# Shaping a minibinder for a YCII-related protein

The target is a YCII-related domain-containing protein from Pseudomonadota, possibly one domain of a longer chain. Its site is mostly helical, with small alanines set among charged side chains.

Target sequence: MQFTVIARDDTAPGTLDRRMAHRPEHLEGLFAGKKDGSIIDGGAIIGEDGNMAGSVMLYEAEDRAALDALLAAEVFYREKVWKDIEIIPIRRVPWPE

Starting binder, 79 residues: SESIFTRLRRRFKKMSEEELIALFEEVTAKSSGEDALTVVQLIYKVLVLKLEDKKEVRKYKRILNEFRRKVVAEAAAAQ

Predicted starting complex, target first:
Amino acid sequence: MQFTVIARDDTAPGTLDRRMAHRPEHLEGLFAGKKDGSIIDGGAIIGEDGNMAGSVMLYEAEDRAALDALLAAEVFYREKVWKDIEIIPIRRVPWPE
Amino acid sequence: SESIFTRLRRRFKKMSEEELIALFEEVTAKSSGEDALTVVQLIYKVLVLKLEDKKEVRKYKRILNEFRRKVVAEAAAAQ
Repeated sequence: MQFTVIARDDTAPGTLDRRMAHRPEHLEGLFAGKKDGSIIDGGAIIGEDGNMAGSVMLYEAEDRAALDALLAAEVFYREKVWKDIEIIPIRRVPWPE
Repeated sequence: SESIFTRLRRRFKKMSEEELIALFEEVTAKSSGEDALTVVQLIYKVLVLKLEDKKEVRKYKRILNEFRRKVVAEAAAAQ
């Protein structure tokens, strides 16, 4: 199953610094997920000030419980960089190879 | 203060592929519960980046998924 995750960062002061401090671990997790097929794609939400303000992720997971486990292991979730998380089940366009 | 998971990740990154495999297989075989699942996922993320063979990536992903399903089922049975 595919899931779109829209995660918005906390707006509390210091959150961007905390995001940047954890970003190396976050990227390694994304690269591992891309390699094993659990992450199809992703990117940072860019706020009006040009700074990163959240994440949009496209996950491949067998069900919602599997997705919840992936999110629990995500450093931005664990370290409370993400505050507002929306999960939307989707069916991808069947792109040709 | 530095979280336990940050310290564990730093330790796992210093380990060889062979050492990570041994630890992953030991923890998945001998442990249970949500805390074990979190540790297993940290080991797995580091291990997957070191694996060059797609068959090995699929193997350890399957073991991780089986372990996760077991943890979920045990949590449900404890209700």

Binder helix 1 meets target E25, E28 and R78, helix 3 covers the area around target A32, and helix 4 spans target D36 to E62. All structures and effects here come from computation, with no experimental measurement. Each round alters the template, the best design so far, and substitution positions always refer to the binder.

## Round 1

The substitutions are E to R at position 25 and E to A at position 74, neither in steady contact with the target. They are predicted to be harmless, and the template stays. Both new residues also lie outside the interface.

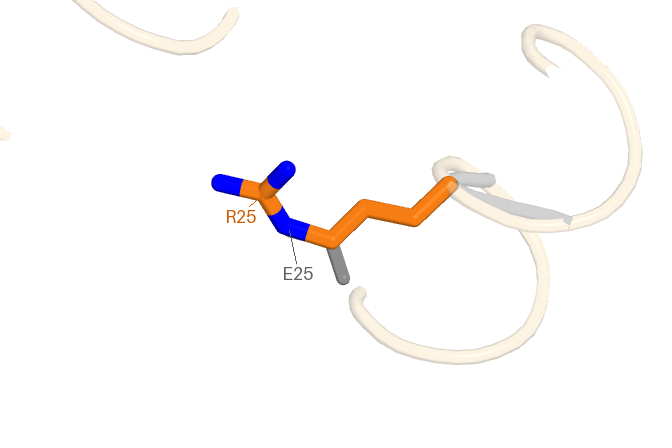
E to R at position 25, old side chain gray and new orange, with no target residue (otherwise blue) near enough to draw. Throughout, dashed lines are the polar contacts of just the one model drawn; the description keeps to bonds found in a majority of the models.

## Round 2

K to Y at position 13 replaces a salt bridge partner of target E28, while L to F at position 49 enlarges a residue resting on target E28, F31 and A32. Predicted binding is far weaker. No reliable binding arrangement emerges, so neither substitution can be singled out.

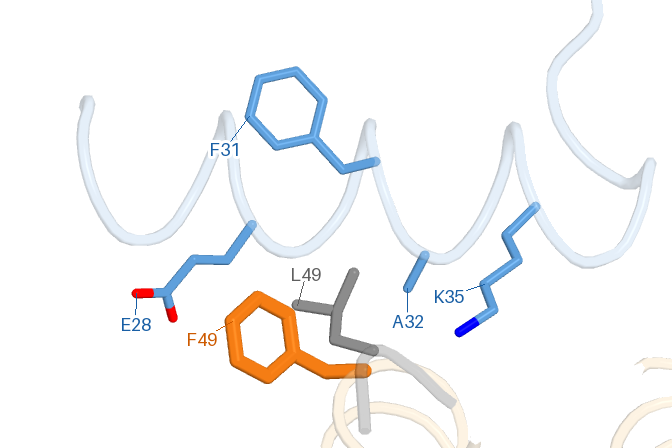
L to F at position 49, beside target E28, F31, A32 and K35.

## Round 3

R to Y at position 9 comes with R to K at position 10. Only R9 engages the target, touching E25 and forming a salt bridge with E28. The pair is predicted to strengthen binding and enters the template.

Y9 still touches target E25 and hydrogen-bonds to E28, while K10 stays free. Binder S3 gains a hydrogen bond to target E79, and T6 to target R78 and E79, suggesting that helix 1 sits better.

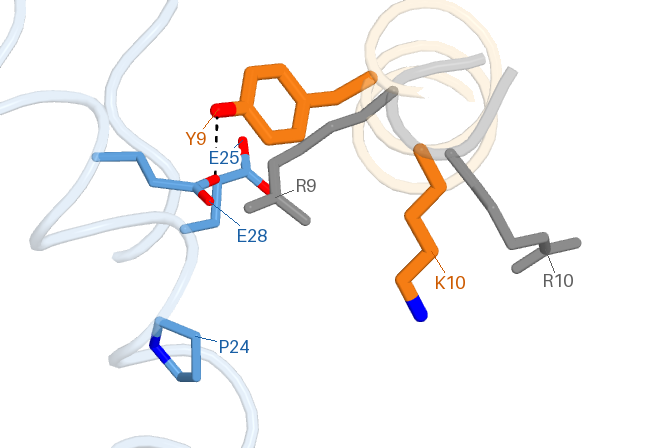
R to Y at position 9 and R to K at position 10, with target P24, E25 and E28.

## Round 4

F to Y at position 5 alters a contact with target R78. R to I at position 68 replaces an arginine that pairs with target E62 and lies across A66 and A69. The variant underperforms badly in silico and cannot be placed with confidence. Losing the salt bridge may contribute.

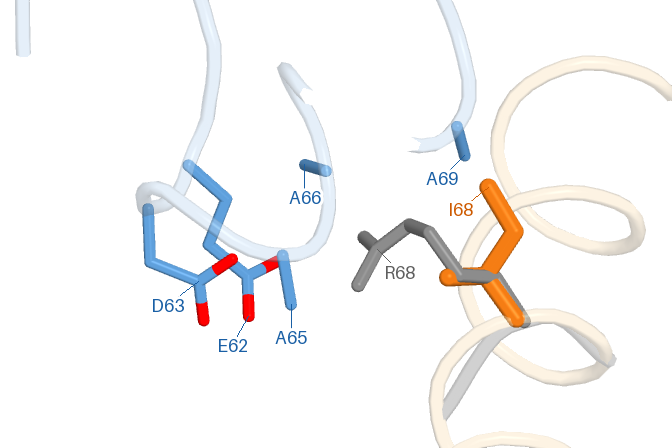
R to I at position 68, overlaid on the template's pose near target E62, A66 and A69.

## Round 5

Y to R at position 44 changes a hydrogen bond donor to target D36, and V to E at position 48 changes a contact with target A32 and K35. Together they are expected to hurt greatly. The pose is uncertain, but burying a charge near acidic target D36 could be costly.

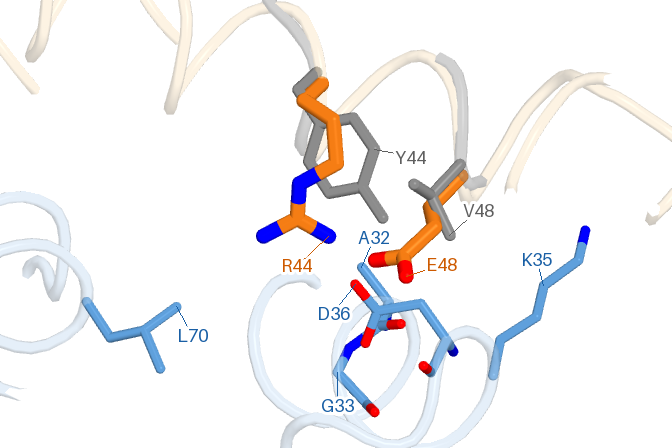
Y to R at position 44 and V to E at position 48, overlaid on the template's pose near target A32, K35 and D36.

## Round 6

E to K at position 2 accompanies Q to M at position 41. E2 grazes target H22 and E79; Q41 touches target A69 and A73 and hydrogen-bonds to the A69 backbone. Predicted binding is much weaker.

K2 only brushes target E79, and M41 target A69, while binder S3, K45 and V57 lose contacts. Methionine cannot reproduce the amide's hydrogen bond, which may let the binder shift.

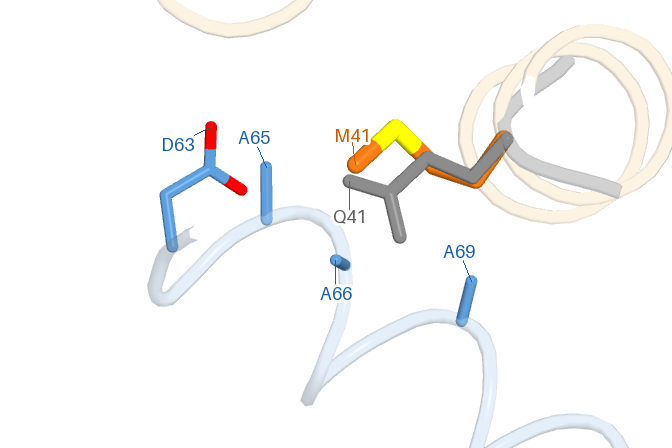
Q to M at position 41 near target A66 and A69, with the old binder overlaid on the new pose.

## Round 7

V to H at position 48 and V to Q at position 57 replace valines lying against target A32 and K35, and target D36, respectively. This is predicted to be very harmful. No dependable pose results, perhaps because larger polar groups fit poorly here.

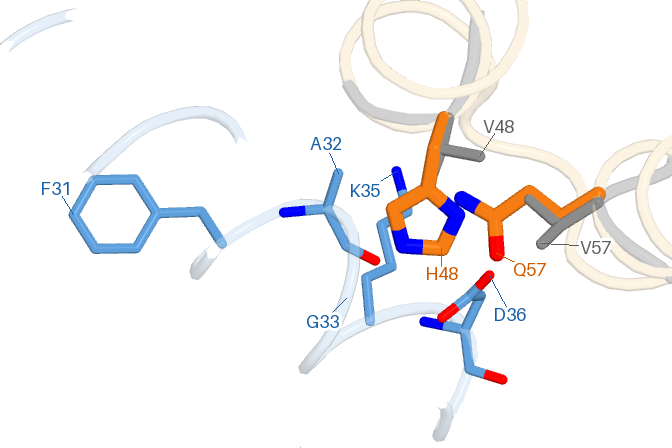
V to H at position 48 and V to Q at position 57, overlaid on the template's pose near target A32, K35 and D36.

## Round 8

E to G at position 2 removes a side chain skimming target H22 and E79, and Y to H at position 44 shrinks the ring hydrogen-bonded to target D36. The variant outperforms in silico and becomes the template.

G2 has no steady contact and H44 only grazes target D36. Binder V57 gains target K35, while S3 loses its bond to target E79. These contacts do not readily explain the gain.

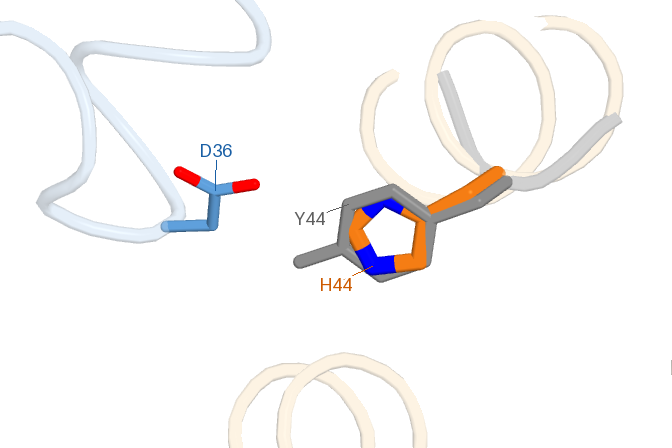
Y to H at position 44, beside target D36.

## Round 9

L to Y at position 49 faces target E28, F31 and A32; R to W at position 68 faces target E62, A66 and A69. The pair is predicted to weaken binding greatly. Y49 gains a backbone hydrogen bond to target K35 but leaves A32, and W68 touches target A65 and A66 without a salt bridge. Either loss could matter.

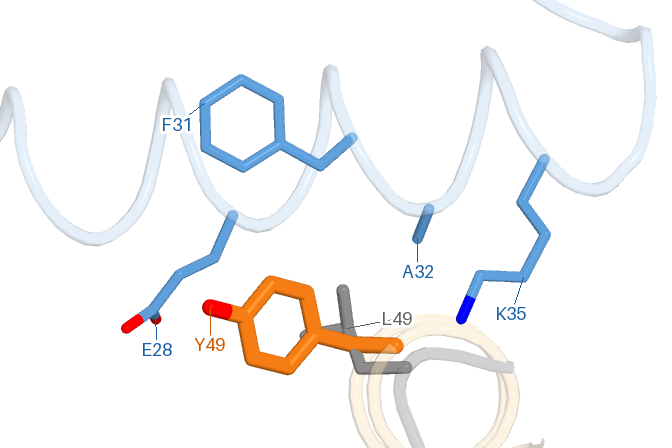
L to Y at position 49, with target E28, F31, A32 and K35.

## Round 10

K to Q at position 45 replaces a lysine that touches target G29 and hydrogen-bonds to the A73 backbone. R to N at position 69 removes a charge paired with target E62. Predicted binding is about the same, so the template stays.

Q45 meets target E28 and G29, N69 hardly reaches target E62, and binder L42 gains target R78. New packing may offset the lost polar contacts.

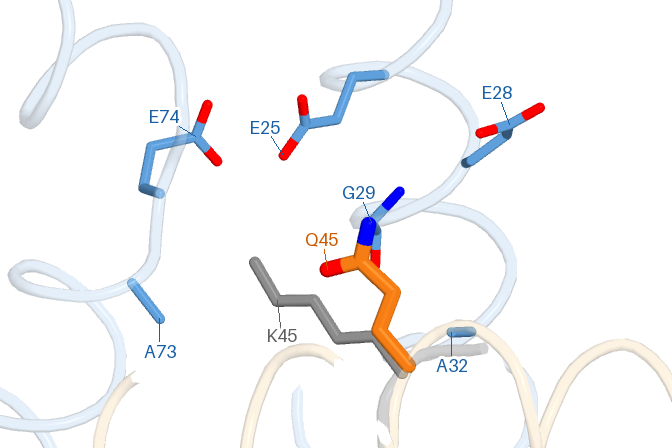
K to Q at position 45, near target E28, G29 and A73.

## Round 11

K to N at position 45 again replaces the contact with target G29 and A73, while K to M at position 54 changes a residue with no steady partner. Predicted binding is stronger, and both join the template.

N45 settles against target A32 and M54 against target K35. Binder T38 and H44 gain packing, though Q41 loses target A69. A closer fit around target A32 and K35 is a plausible reason.

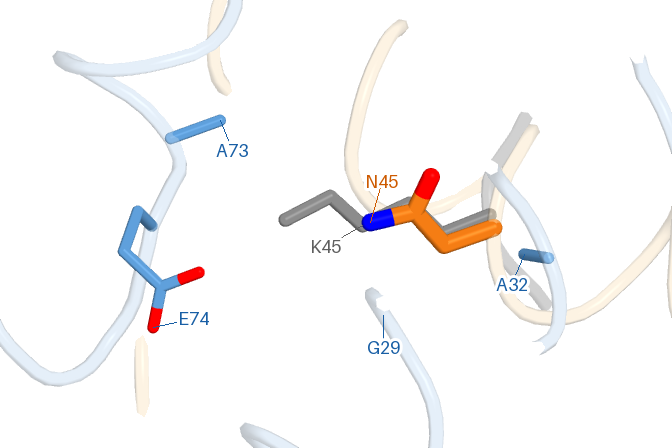
K to N at position 45, near target G29, A32 and A73.

## Round 12

E to Y at position 25 lies outside the interface, and V to E at position 72 replaces a faint contact with target A65. The effect is predicted to be neutral, leaving the template unchanged. Y25 stays free, and E72 approaches like-charged target D63, apparently tolerable at the rim.

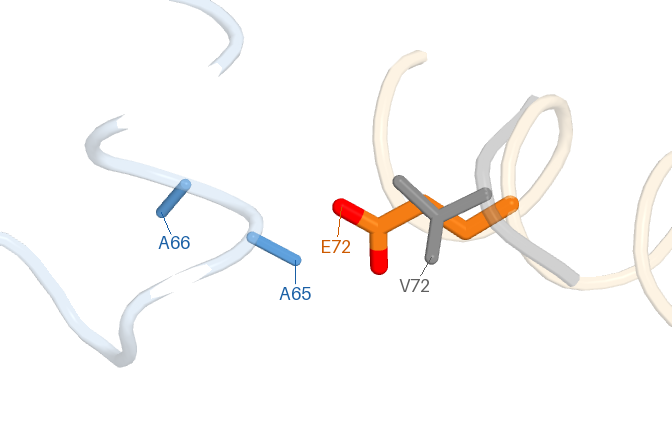
V to E at position 72, beside target A65 and A66.

## Round 13

Y to H at position 9 and K to Y at position 13 change the hydrogen bond and salt bridge partners of target E28. The variant underperforms in silico. H9 keeps the tyrosine's contacts, whereas Y13 touches target E28 without a charge, making the lost salt bridge the likelier cause.

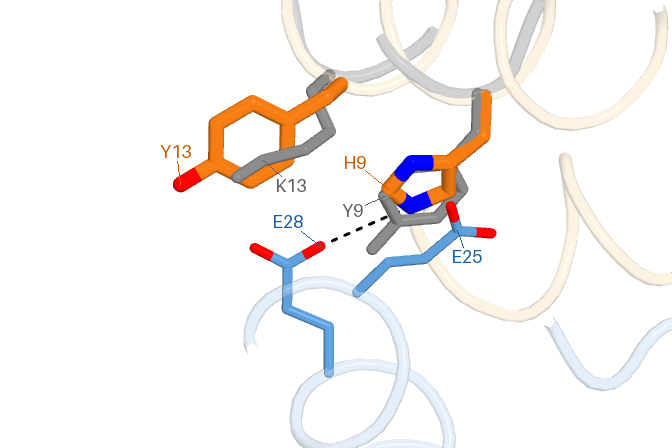
Y to H at position 9 and K to Y at position 13, with target E25 and E28.

## Round 14

L to R at position 42, loosely beside target E25, A73 and R78, joins L to Y at position 49, over target E28, F31 and A32. Predicted binding is far weaker. R42 pairs with target E25 but nears positive R78, Y49 retains only target F31, and other contacts fall away. Repulsion and poorer packing may both contribute.

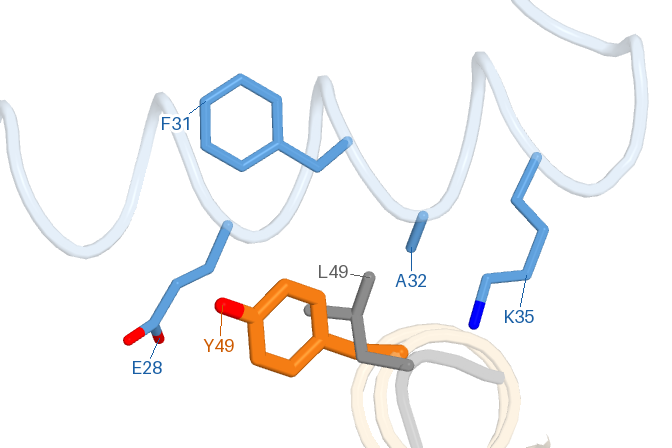
L to Y at position 49, facing target E28, F31, A32 and K35.

## Round 15

L to K at position 49 alters that same patch, alongside L to Y at position 51, whose backbone hydrogen-bonds to target K35. The combination is expected to hurt. Y51 keeps its bond, while K49 trades leucine's packing for a salt bridge with target E28, seemingly a poor exchange.

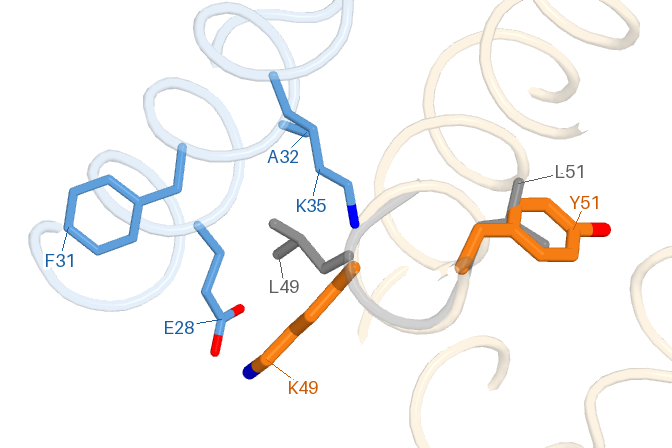
L to K at position 49 and L to Y at position 51, with target E28, F31, A32 and K35.

## Round 16

L to V at position 49 shortens the residue covering target E28, F31 and A32, and V to R at position 57 changes a contact with target D36. This is predicted to be harmful.

V49 reaches only target A32, and R57 presses against like-charged target K35, which loses its hydrogen bonds with binder V48 and L51. Short reach and repulsion are both plausible causes.

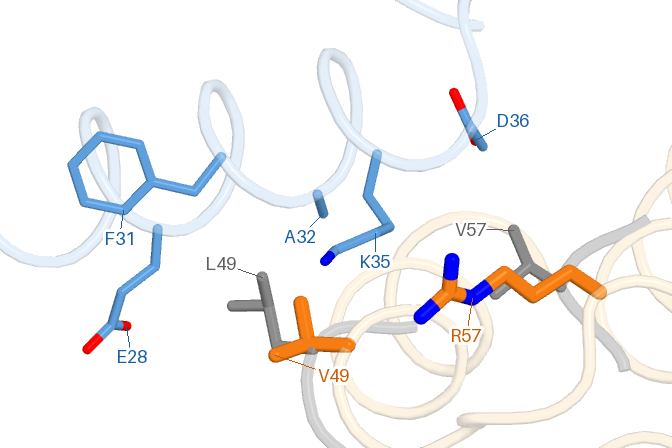
L to V at position 49 and V to R at position 57, near target F31, A32, K35 and D36.

## Round 17

G to L at position 2 comes with S to N at position 3. G2 lightly meets target R78 and E79, and the S3 backbone hydrogen-bonds to the latter. The pair is predicted to be harmless, and the template stands. L2 stays peripheral, while N3 touches target R78 and keeps the backbone bond, which presumably needs no particular side chain.

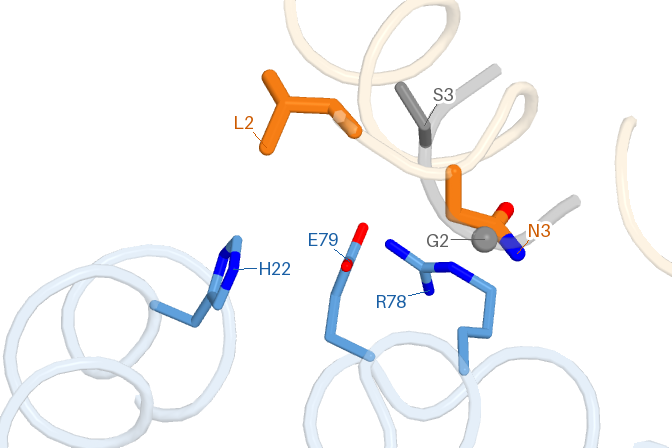
G to L at position 2 and S to N at position 3, with target H22, R78 and E79.

## Round 18

L to Y at position 49, over target E28, F31 and A32, now accompanies R to V at position 68, beside target E62, A66 and A69. Predicted binding is weaker. Y49 again leaves target A32, and V68 keeps only target A66. As in round 9, lost packing and a lost salt bridge may share the blame.

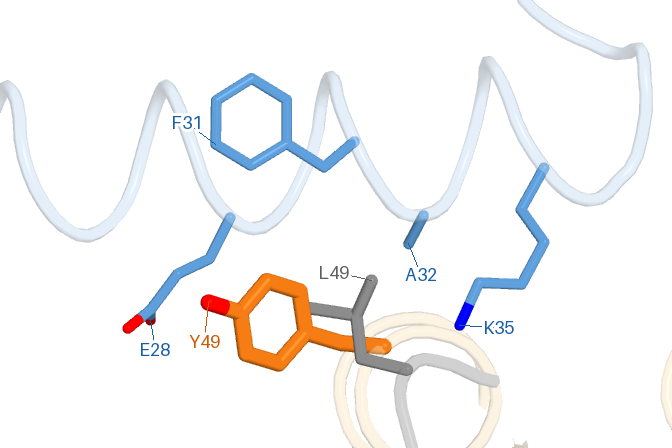
L to Y at position 49, against target E28, F31, A32 and K35.

## Round 19

F to E at position 5 replaces the ring on target R78, and L to W at position 42 enlarges a loose neighbor of target E25, A73 and R78. The pair is predicted to weaken binding.

W42 lies against target A73 and R78 and hydrogen-bonds to the A73 backbone. E5 still touches target R78 but approaches E79, which loses its bond to binder S3. Repulsion may outweigh the tryptophan's contacts.

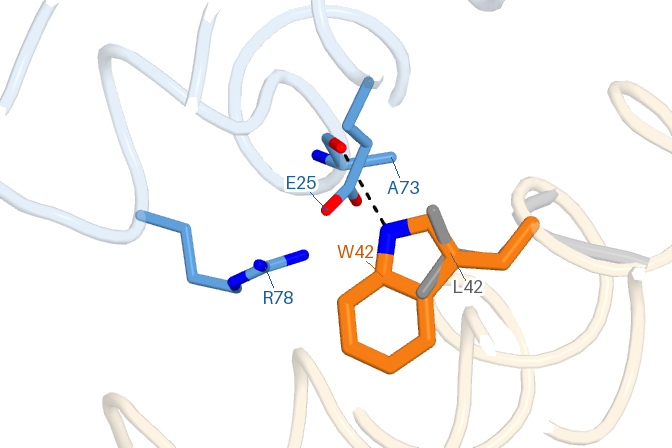
L to W at position 42, with target E25, A73 and R78.

## What this target wants

The best design is the template from round 11, with far stronger predicted binding than the start. It carries G2, Y9, K10, H44, N45 and M54.

Final sequence: SGSIFTRLYKRFKKMSEEELIALFEEVTAKSSGEDALTVVQLIHNVLVLKLEDMKEVRKYKRILNEFRRKVVAEAAAAQ

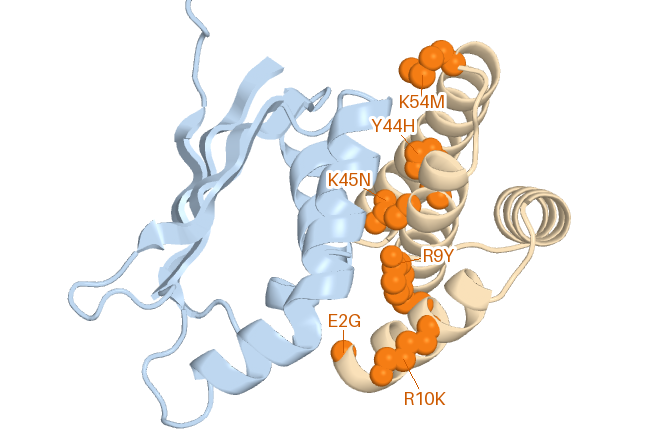
The final complex, target pale blue and binder pale orange, with side chains that differ from the start as orange spheres.

The predictions favor compact hydrophobic residues at the center: binder V48 against target A32 and K35, and L49 across target E28, F31 and A32. Every variant replacing either fares worse, although substitutions always come in pairs, so individual roles remain inferences. Binder H44, N45, M54 and V57 surround this center, covering target A32, K35 and D36.

Farther out, the favored designs pair binder K13 with target E28 and binder R68 with target E62. They keep F5 against target R78, Q41 against target A73, and hydrogen-bonding side chains at positions 6 and 9.

The predictions argue against aromatic, shorter or charged residues at position 49, larger polar ones at 48 and 57, removing the positive charge at 13 or 68, and placing like charges beside target K35, R78 or E79.